The target was methylated-DNA--protein-cysteine methyltransferase from bacteria.

Target sequence: MNEMHLLDLPSPVGIIEIAGNAESVHSILFTDRNEPQHLLAAETPEPLKQCAQQLDEYFKGERTDFDLPLYSIGTPFQQEVWQALMEVEYAKTASYKDIAVAIGRDKAVRAVGSANSKNKLTIVVPCHRVIGSNGTLTGYAGTLERKEWLLAHERAVNEQSKLI

Starting minibinder sequence: SEAEELLRMIRFASRYTFSSVRSLREAEDRGQDRLEAWKETVLDMLGYGIDYAERGLRLFPKGSPEFEAVARIYRELLRARREVLQ

In silico complex, binder last:
């Protein structure tokens, strides 16, 4: 059995906890901790180090997509939703209805919101890019303020890239 | 507006950063040792905050309320960084 490890990452929106093993990243979750608890160590698996590095690059505006081995556990419906989230481009948004239509379940909008809020791989699986049809920020795994921050960050980076 | 959004973004991130600075200082006041990794974490958060504040200072009109708000946050972040480095 591959042993599970944790790694804490500082970010503009608080300490992020990365979990995984030698094969893959299993979760990326916001915490309310002020003290880091899970420090980089010799035994820290490579996927967690890659995740921390890519997230640091994301927050610095140097990365817009991720290249990481991911592992998620969920119902088939949840996995369909999370897979569809991956198609929402950097600095773009989709509605919950858009996601429901994309997976062929156009009447399941509430269930899409619930699945979105249960995403364990925040940022990398971009649940923050899905918003209510009227622009409201609901159904998110983190706080609404963190969701708003991530969207603002991506728009600012995207706008800066147009000023060459 | 874009200016309002950027200012909210800077304010939100700075709240996390200052909370972490305060918590680290309280741990120092309690005499907690082995704080090097915690200090490094807080310095990384300060680095992000400083970068965002500098972006705001470049984008906001000098003399605007937004510029002045960010300038205040920026000075506070720089002060906090000096204190943590000491």
């Amino acid at each position: 059995m591959n042993e599970m490890h944790l790694l804490d990452l500082p970010s503009p929106v608080g300490i992020i906890e990365i979990a995984g093993n030698a094969e893959s990243v299993h979760s990326i979750l916001f915490t309310d901790r002020n003290e880091p608890q899970h420090l980089l160590a010799a035994e820290t698996p490579e996927p967690l180090k890659q995740c921390a590095q890519q997230l640091d690059e994301y927050f610095k505006g140097e990365r817009t997509d991720f290249d990481l081995p991911l592992y998620s556990i969920g119902t088939p419906f949840q996995q369909e939703v999370w897979q569809a989230l991956m198609e929402v481009e950097y600095a773009k948004t989709a509605s919950y209805k858009d996601i429901a239509v994309a997976i062929g379940r156009d009447k399941a909008v509430r269930a899409v919101g619930s699945a979105n809020s249960k995403n364990k791989l925040t940022i990398v699986v971009p649940c923050h890019r899905v918003i209510g049809s009227n622009g409201t920020l609901t159904g998110y795994a983190g706080t609404l303020e963190r969701k708003e921050w991530l969207l603002a960050h991506e728009r600012a980076v995207n706008e800066q890239s147009k000023l060459i | 507006s874009e200016a309002e959004e950027l200012l909210r973004m800077i304010r939100f991130a700075s709240r996390y950063t200052f909370s972490s600075v305060r918590s680290l200082r309280e741990a120092e006041d309690r005499g907690q040792d082995r704080l090097e990794a915690w200090k490094e974490t807080v310095l990384d958060m300060l680095g992000y905050g400083i970068d965002y504040a500098e972006r705001g200072l470049r984008l906001f009109p000098k003399g605007s309320p937004e510029f002045e708000a960010v300038a205040r946050i920026y000075r506070e972040l720089l002060r906090a960084r000096r204190e943590v480095l000491q």

All structures and changes in binding described here were computed predictions, not laboratory measurements.

The first design made the edit Tyr52→Phe in the binder's second helix. The tyrosine rested against the target's Pro12 and Trp149 and hydrogen-bonded to His153 and the backbone of Phe59. The design came out about level with the start in the prediction, so the start remained the running best. Phenylalanine gave up the hydrogen bonds but still touched Pro12 and Trp149, suggesting that the hydroxyl added little.

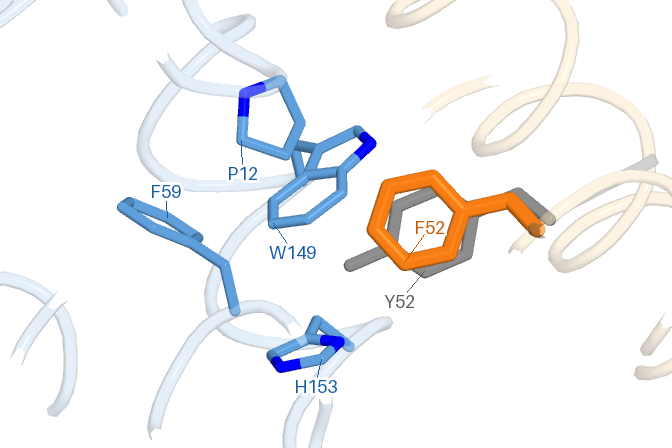
Tyr52→Phe, with the old side chain in gray, the new one in orange, and target residues Pro12, Phe59, Trp149 and His153 in blue. Each close-up shows one of several predicted models, with close polar atoms joined by dashes; the text goes by what most predictions agree on, which may be fewer bonds.

In the binder's first helix, Arg15→Tyr replaced an arginine that formed a salt bridge with the target's Glu145. Affinity was expected to stay about the same, and the edit was not kept. The tyrosine found no steady partner on the target. Salt bridges exposed to water often contribute little net energy, which may be why this one was dispensable.

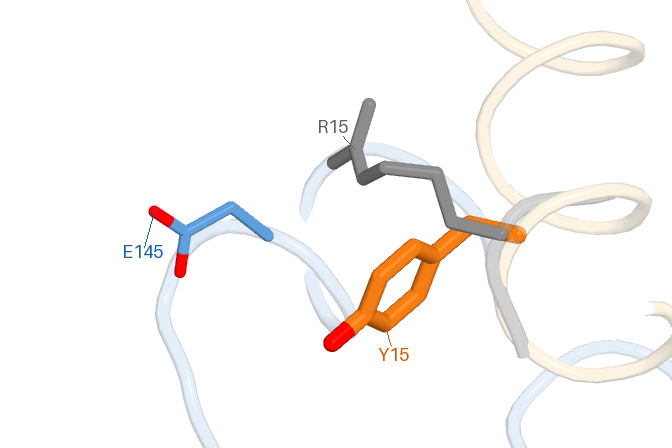
Arg15→Tyr beside the target's Glu145.

Phe12→Tyr added a hydroxyl to a first-helix ring that lay against the target's Val13, Glu145, Arg146 and Trp149. By the model, this design was about as likely to bind as the running best, which stayed in place. Tyrosine kept those neighbors and hydrogen-bonded to Glu145. Meanwhile, the binder's Arg15 lost its salt bridge and Ser19 lost its hydrogen bond to target Asn34, so gains and losses may have canceled.

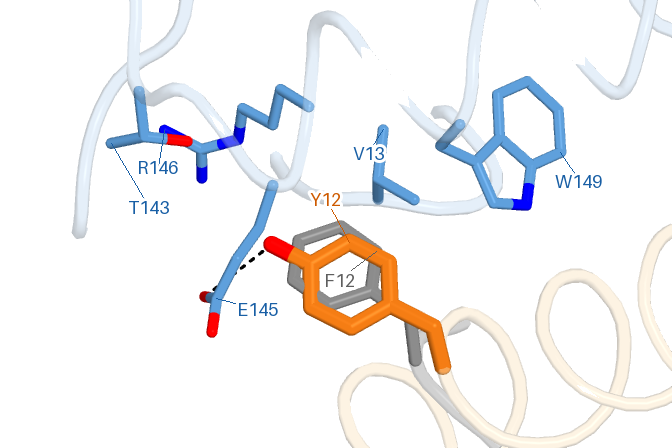
Phe12→Tyr among target residues Val13, Thr143, Glu145, Arg146 and Trp149.

Thr41→Val swapped a hydroxyl for a methyl group in the second helix, where the threonine touched the target's Pro10, Ile15 and Pro36. The result was expected to be a weaker binder and was set aside. Valine still met the prolines but no longer reached Ile15. The binder's Trp38 also eased away from target Asn34, and its Tyr48 from target Lys60. Despite their similar shapes, threonine may have seated this helix better than valine did.

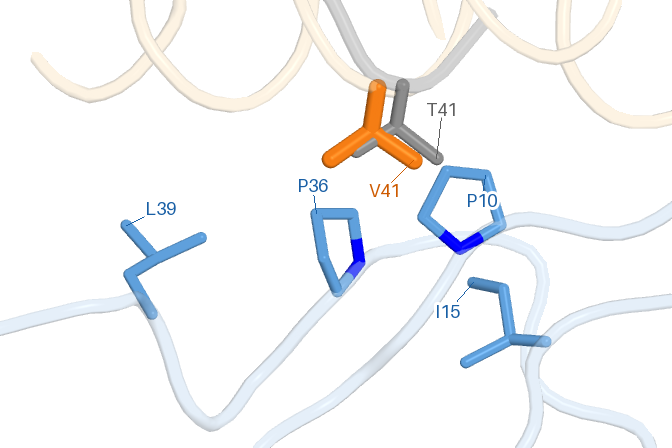
Thr41→Val with the target's Pro10, Ile15, Pro36 and Leu39.

Further along that helix came Tyr48→Pro. The tyrosine spread across the target's Ser11, Pro12, Phe59 and Lys60 and hydrogen-bonded to Asp56. This edit was predicted to destabilize the complex greatly and was discarded. Proline reached only Pro12, and the binder's Tyr52 lost its contact with Pro12 and its hydrogen bond to Phe59. Removing a broad aromatic surface was probably costly, and proline, which lacks a backbone amide hydrogen, may also have distorted the helix.

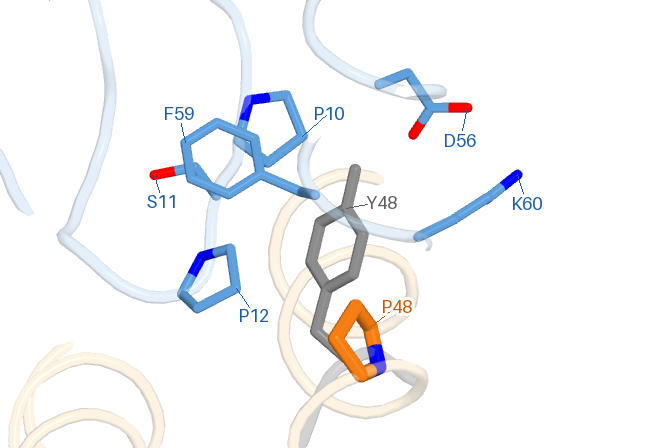
Tyr48→Pro near target residues Pro10, Ser11, Pro12, Asp56, Phe59 and Lys60.

Met9→Asn put a shorter, polar side chain in the first helix. Methionine had leaned on the target's Trp149, Ala152 and His153, with its backbone hydrogen-bonded to Trp149. The design ran roughly even with the running best in the prediction and was not adopted. Asparagine kept only the Trp149 interactions and added a hydrogen bond to that residue's backbone. Elsewhere, the binder's Arg15 and Tyr52 lost contacts while its Met45 reached target Ile15. The new interactions may have offset the lost ones.

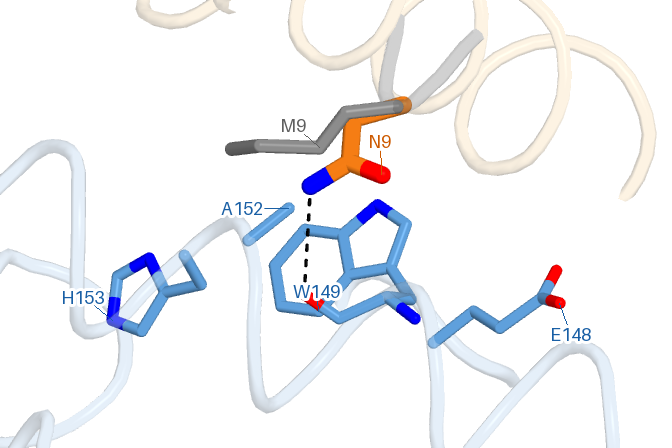
Met9→Asn alongside the target's Glu148, Trp149, Ala152 and His153.

Ser19→Lys exchanged a small first-helix residue, hydrogen-bonded to the target's Asn34, for a long, charged one. Predicted affinity hardly moved, and the serine stayed. Lysine only grazed Asn34, which suggested that the hydrogen bond was not essential and that there was room for a flexible side chain.

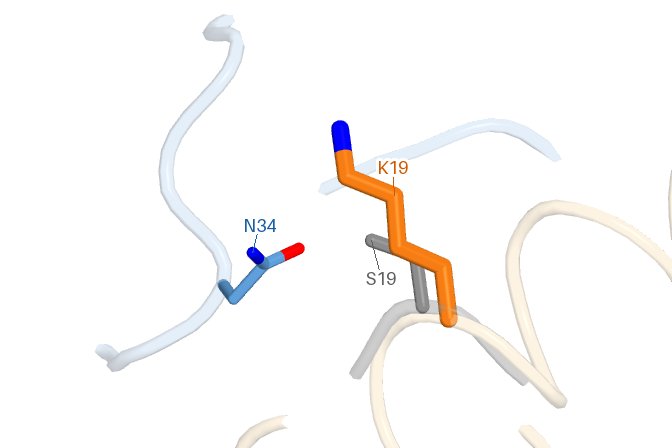
Ser19→Lys next to the target's Asn34.

Near the binder's N-terminus, Glu5→Thr replaced a glutamate that touched the target's Ala152 and formed a salt bridge with Arg155. The complex was predicted to be about as stable as before, so the running best was unchanged. Threonine preserved the Ala152 contact without the salt bridge, implying that this charge pair also contributed little.

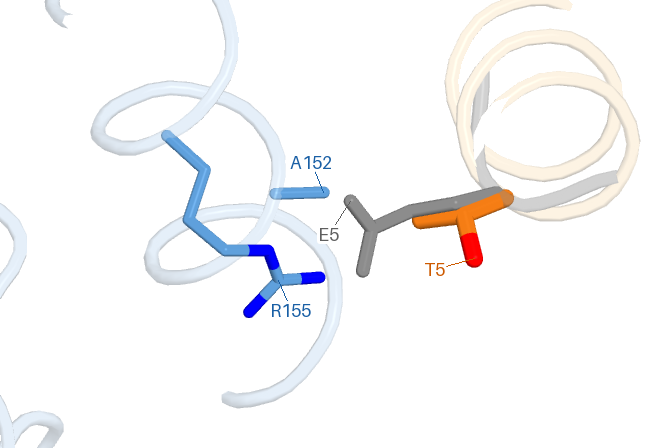
Glu5→Thr with target residues Ala152 and Arg155.

Ser20→Leu placed a larger, nonpolar side chain where a first-helix serine hydrogen-bonded to the target's Asn34. The edit was expected to reduce affinity and was dropped. Leucine made contact with target Ile15 and Asn34, and the binder's Met45 reached target Ser11. However, the serine's hydrogen bond was gone, and the binder's Trp38 lost its hold on Asn34 altogether. The extra bulk probably disturbed the fit around this target loop.

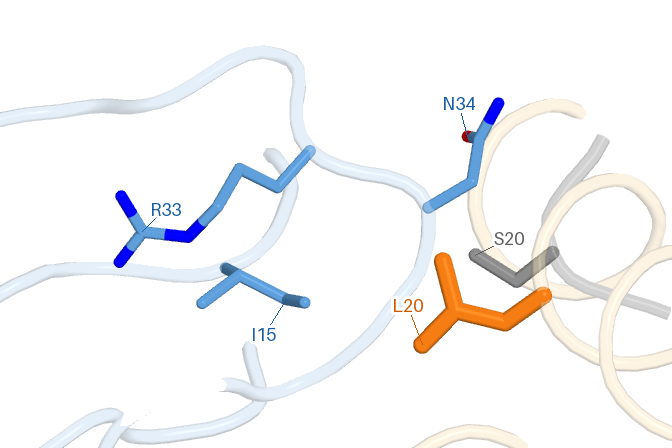
Ser20→Leu beside the target's Ile15, Arg33 and Asn34.

Met9→Ile tried a branched hydrophobic residue in place of the methionine that lay against the target's Trp149, Ala152 and His153. By the model, the design was about equally likely to bind, and methionine was retained. Isoleucine held on to Trp149, including the backbone hydrogen bond, and to Ala152, but not His153. The binder's Glu2 gained contact with target Glu159, while its Tyr52 lost interactions with target Pro12 and Phe59. Like asparagine, isoleucine preserved the Trp149 contact, perhaps the main job of this position.

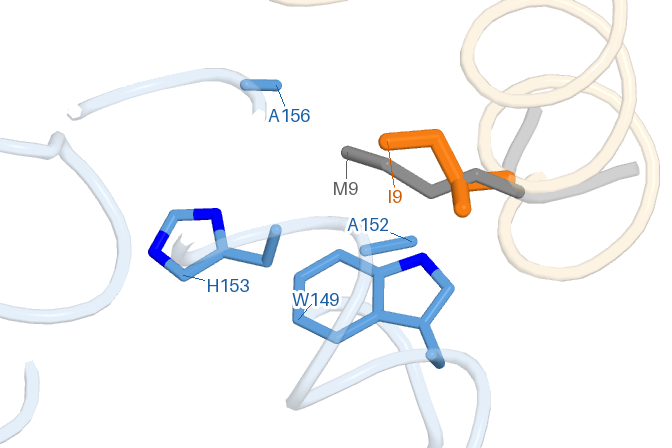
Met9→Ile among target residues Trp149, Ala152, His153 and Ala156.

Trp38→Phe changed the aromatic ring where the second helix met the target's Asn34, Glu35 and Pro36. Tryptophan had also hydrogen-bonded to the backbone of Asn34. This design came out ahead in the prediction and became the running best. Phenylalanine covered the same residues without that hydrogen bond, and the binder's Arg55 gained one to the backbone of target Lys60. The smaller ring may have let the helix settle more favorably, though the local contacts alone did not explain the gain.

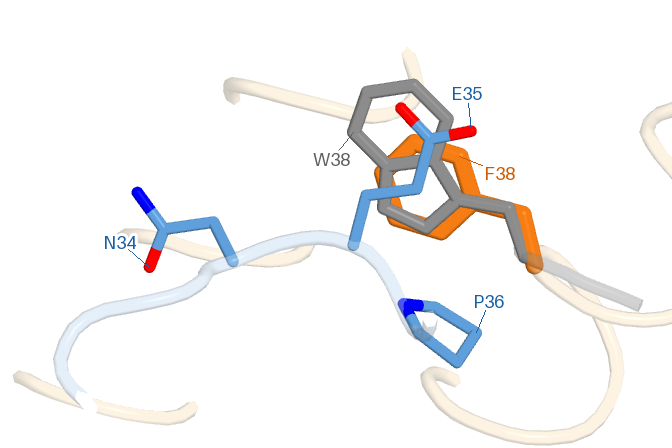
Trp38→Phe against the target's Asn34, Glu35 and Pro36.

With Phe38 now in the binder, Ser19→Lys was tried again, once more replacing a serine hydrogen-bonded to the target's Asn34. The design was expected to be neither a stronger nor a weaker binder, and the edit was left behind. Lysine again just brushed Asn34, while the binder's Ser23 lost its interactions with that residue and Tyr52 slipped off target Pro12. Position 19 seemed tolerant with either ring at position 38.

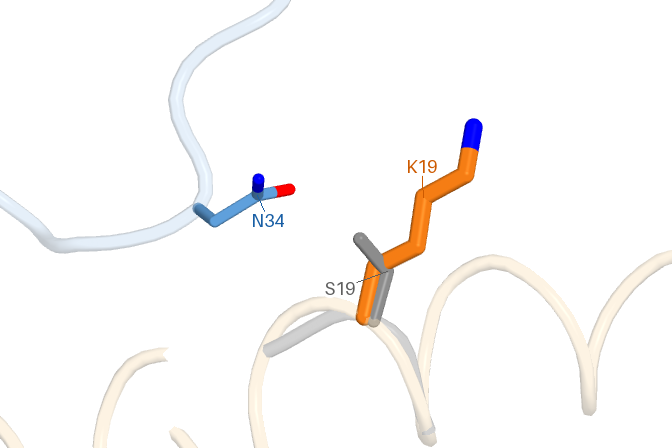
Ser19→Lys in the Phe38 binder, shown with the target's Asn34.

Arg15→Ile substituted a nonpolar side chain for the binder arginine paired with the target's Glu145. Predicted stability was essentially unchanged, and so the running best stood. Isoleucine made no lasting contact with the target, and the binder's Ala13 and Arg55 lost their links to target Trp149 and Lys60, respectively. Together with the earlier tyrosine edit, this suggested that the salt bridge was optional.

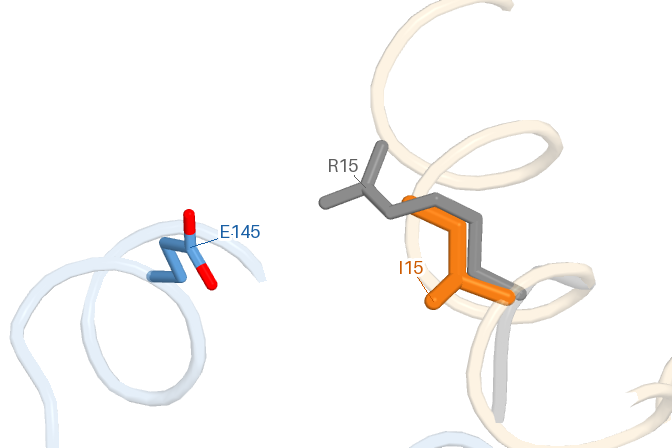
Arg15→Ile near the target's Glu145.

Phe38→Asn put a small amide in place of the binder ring that covered the target's Asn34, Glu35 and Pro36. By the model, this design was far less likely to bind, so phenylalanine stayed. Asparagine touched only Glu35, and its surroundings rearranged. The binder's Ser23 switched its hydrogen bond from Asn34 to Glu35, its Gln32 let go of Glu35, and its Arg34 reached target Gln37 and Leu39. These new contacts apparently could not replace the flat surface that either tryptophan or phenylalanine offered the loop.

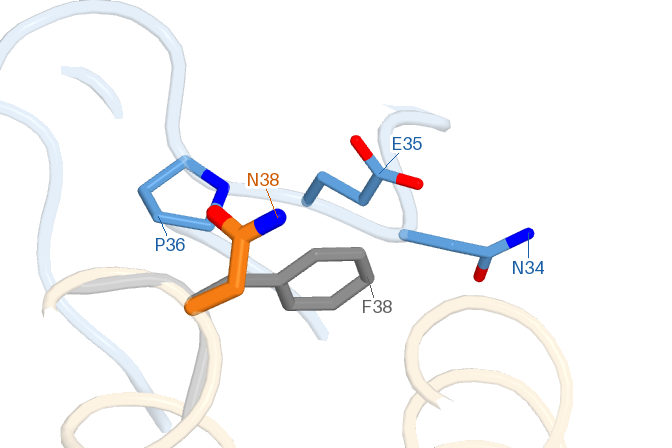
Phe38→Asn with target residues Asn34, Glu35 and Pro36.

Met45→Ser shortened a second-helix side chain that, in the running best, rested on the target's Pro10. The design came out behind in the prediction and was not kept. Serine scarcely reached Pro10, and the binder's Ala13, Tyr16 and Thr41 lost contact with target Trp149, Arg146 and Ile15, respectively. Methionine probably supplied nonpolar bulk that helped both helices sit against the target.

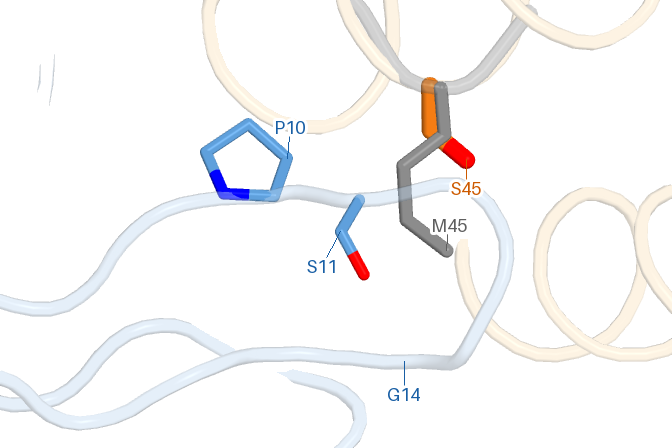
Met45→Ser beside the target's Pro10, Ser11 and Gly14.

Phe12→Leu replaced the first-helix ring that touched the target's Val13, Glu145, Arg146 and Trp149. The edit was expected to enhance affinity and was carried forward into a new running best. Leucine contacted only Glu145 and Trp149, and the binder's Ala13 lost touch with Trp149. One helical turn away, however, the binder's Tyr16 now lay against Glu145 and hydrogen-bonded to it. The smaller leucine may have made room for Tyr16 in a way that neither phenylalanine nor tyrosine at position 12 did.

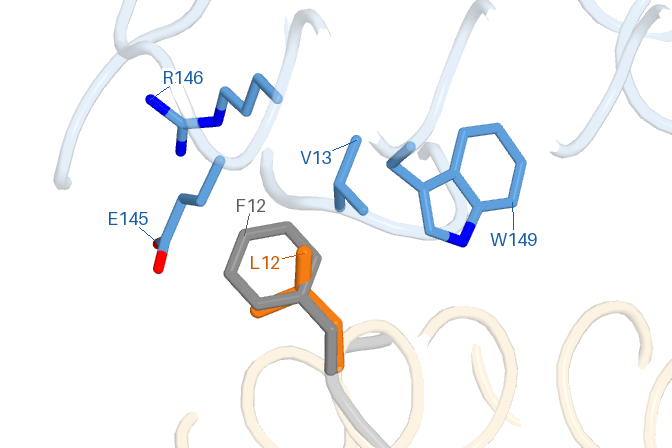
Phe12→Leu among target residues Val13, Glu145, Arg146 and Trp149.

The best design overall was Phe12→Leu/Trp38→Phe. It was expected to be a much stronger binder than the start, and its interface was predicted with confidence.

Final sequence: SEAEELLRMIRLASRYTFSSVRSLREAEDRGQDRLEAFKETVLDMLGYGIDYAERGLRLFPKGSPEFEAVARIYRELLRARREVLQ

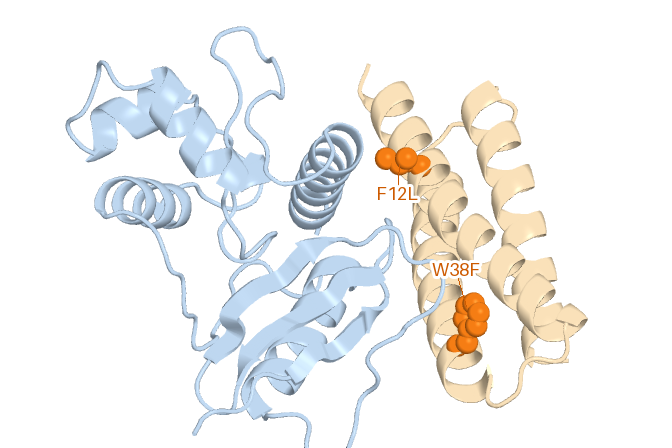
The whole final complex, with the target in pale blue, the binder in pale orange, and the Phe12→Leu/Trp38→Phe side chains as orange spheres.

For this target, the predictions favored a second helix that fitted closely against the regions around target Pro10 and Pro36. That meant an aromatic ring at binder position 38, with phenylalanine ahead of tryptophan, along with threonine at 41, a long nonpolar side chain such as methionine at 45, and tyrosine at 48. On the first helix, they favored leucine over an aromatic ring at 12, with Tyr16 reaching target Glu145, and a small polar serine at 20 beside target Asn34.

Binder positions 5, 9, 15, 19 and 52 tolerated the replacements tried, even when a salt bridge or hydrogen bond disappeared, so shape seemed to matter more than those individual polar links. The changes to avoid, by the predictions, were small polar residues at 38 or 45, a bulky leucine at 20, valine at 41 and proline within the helix at 48.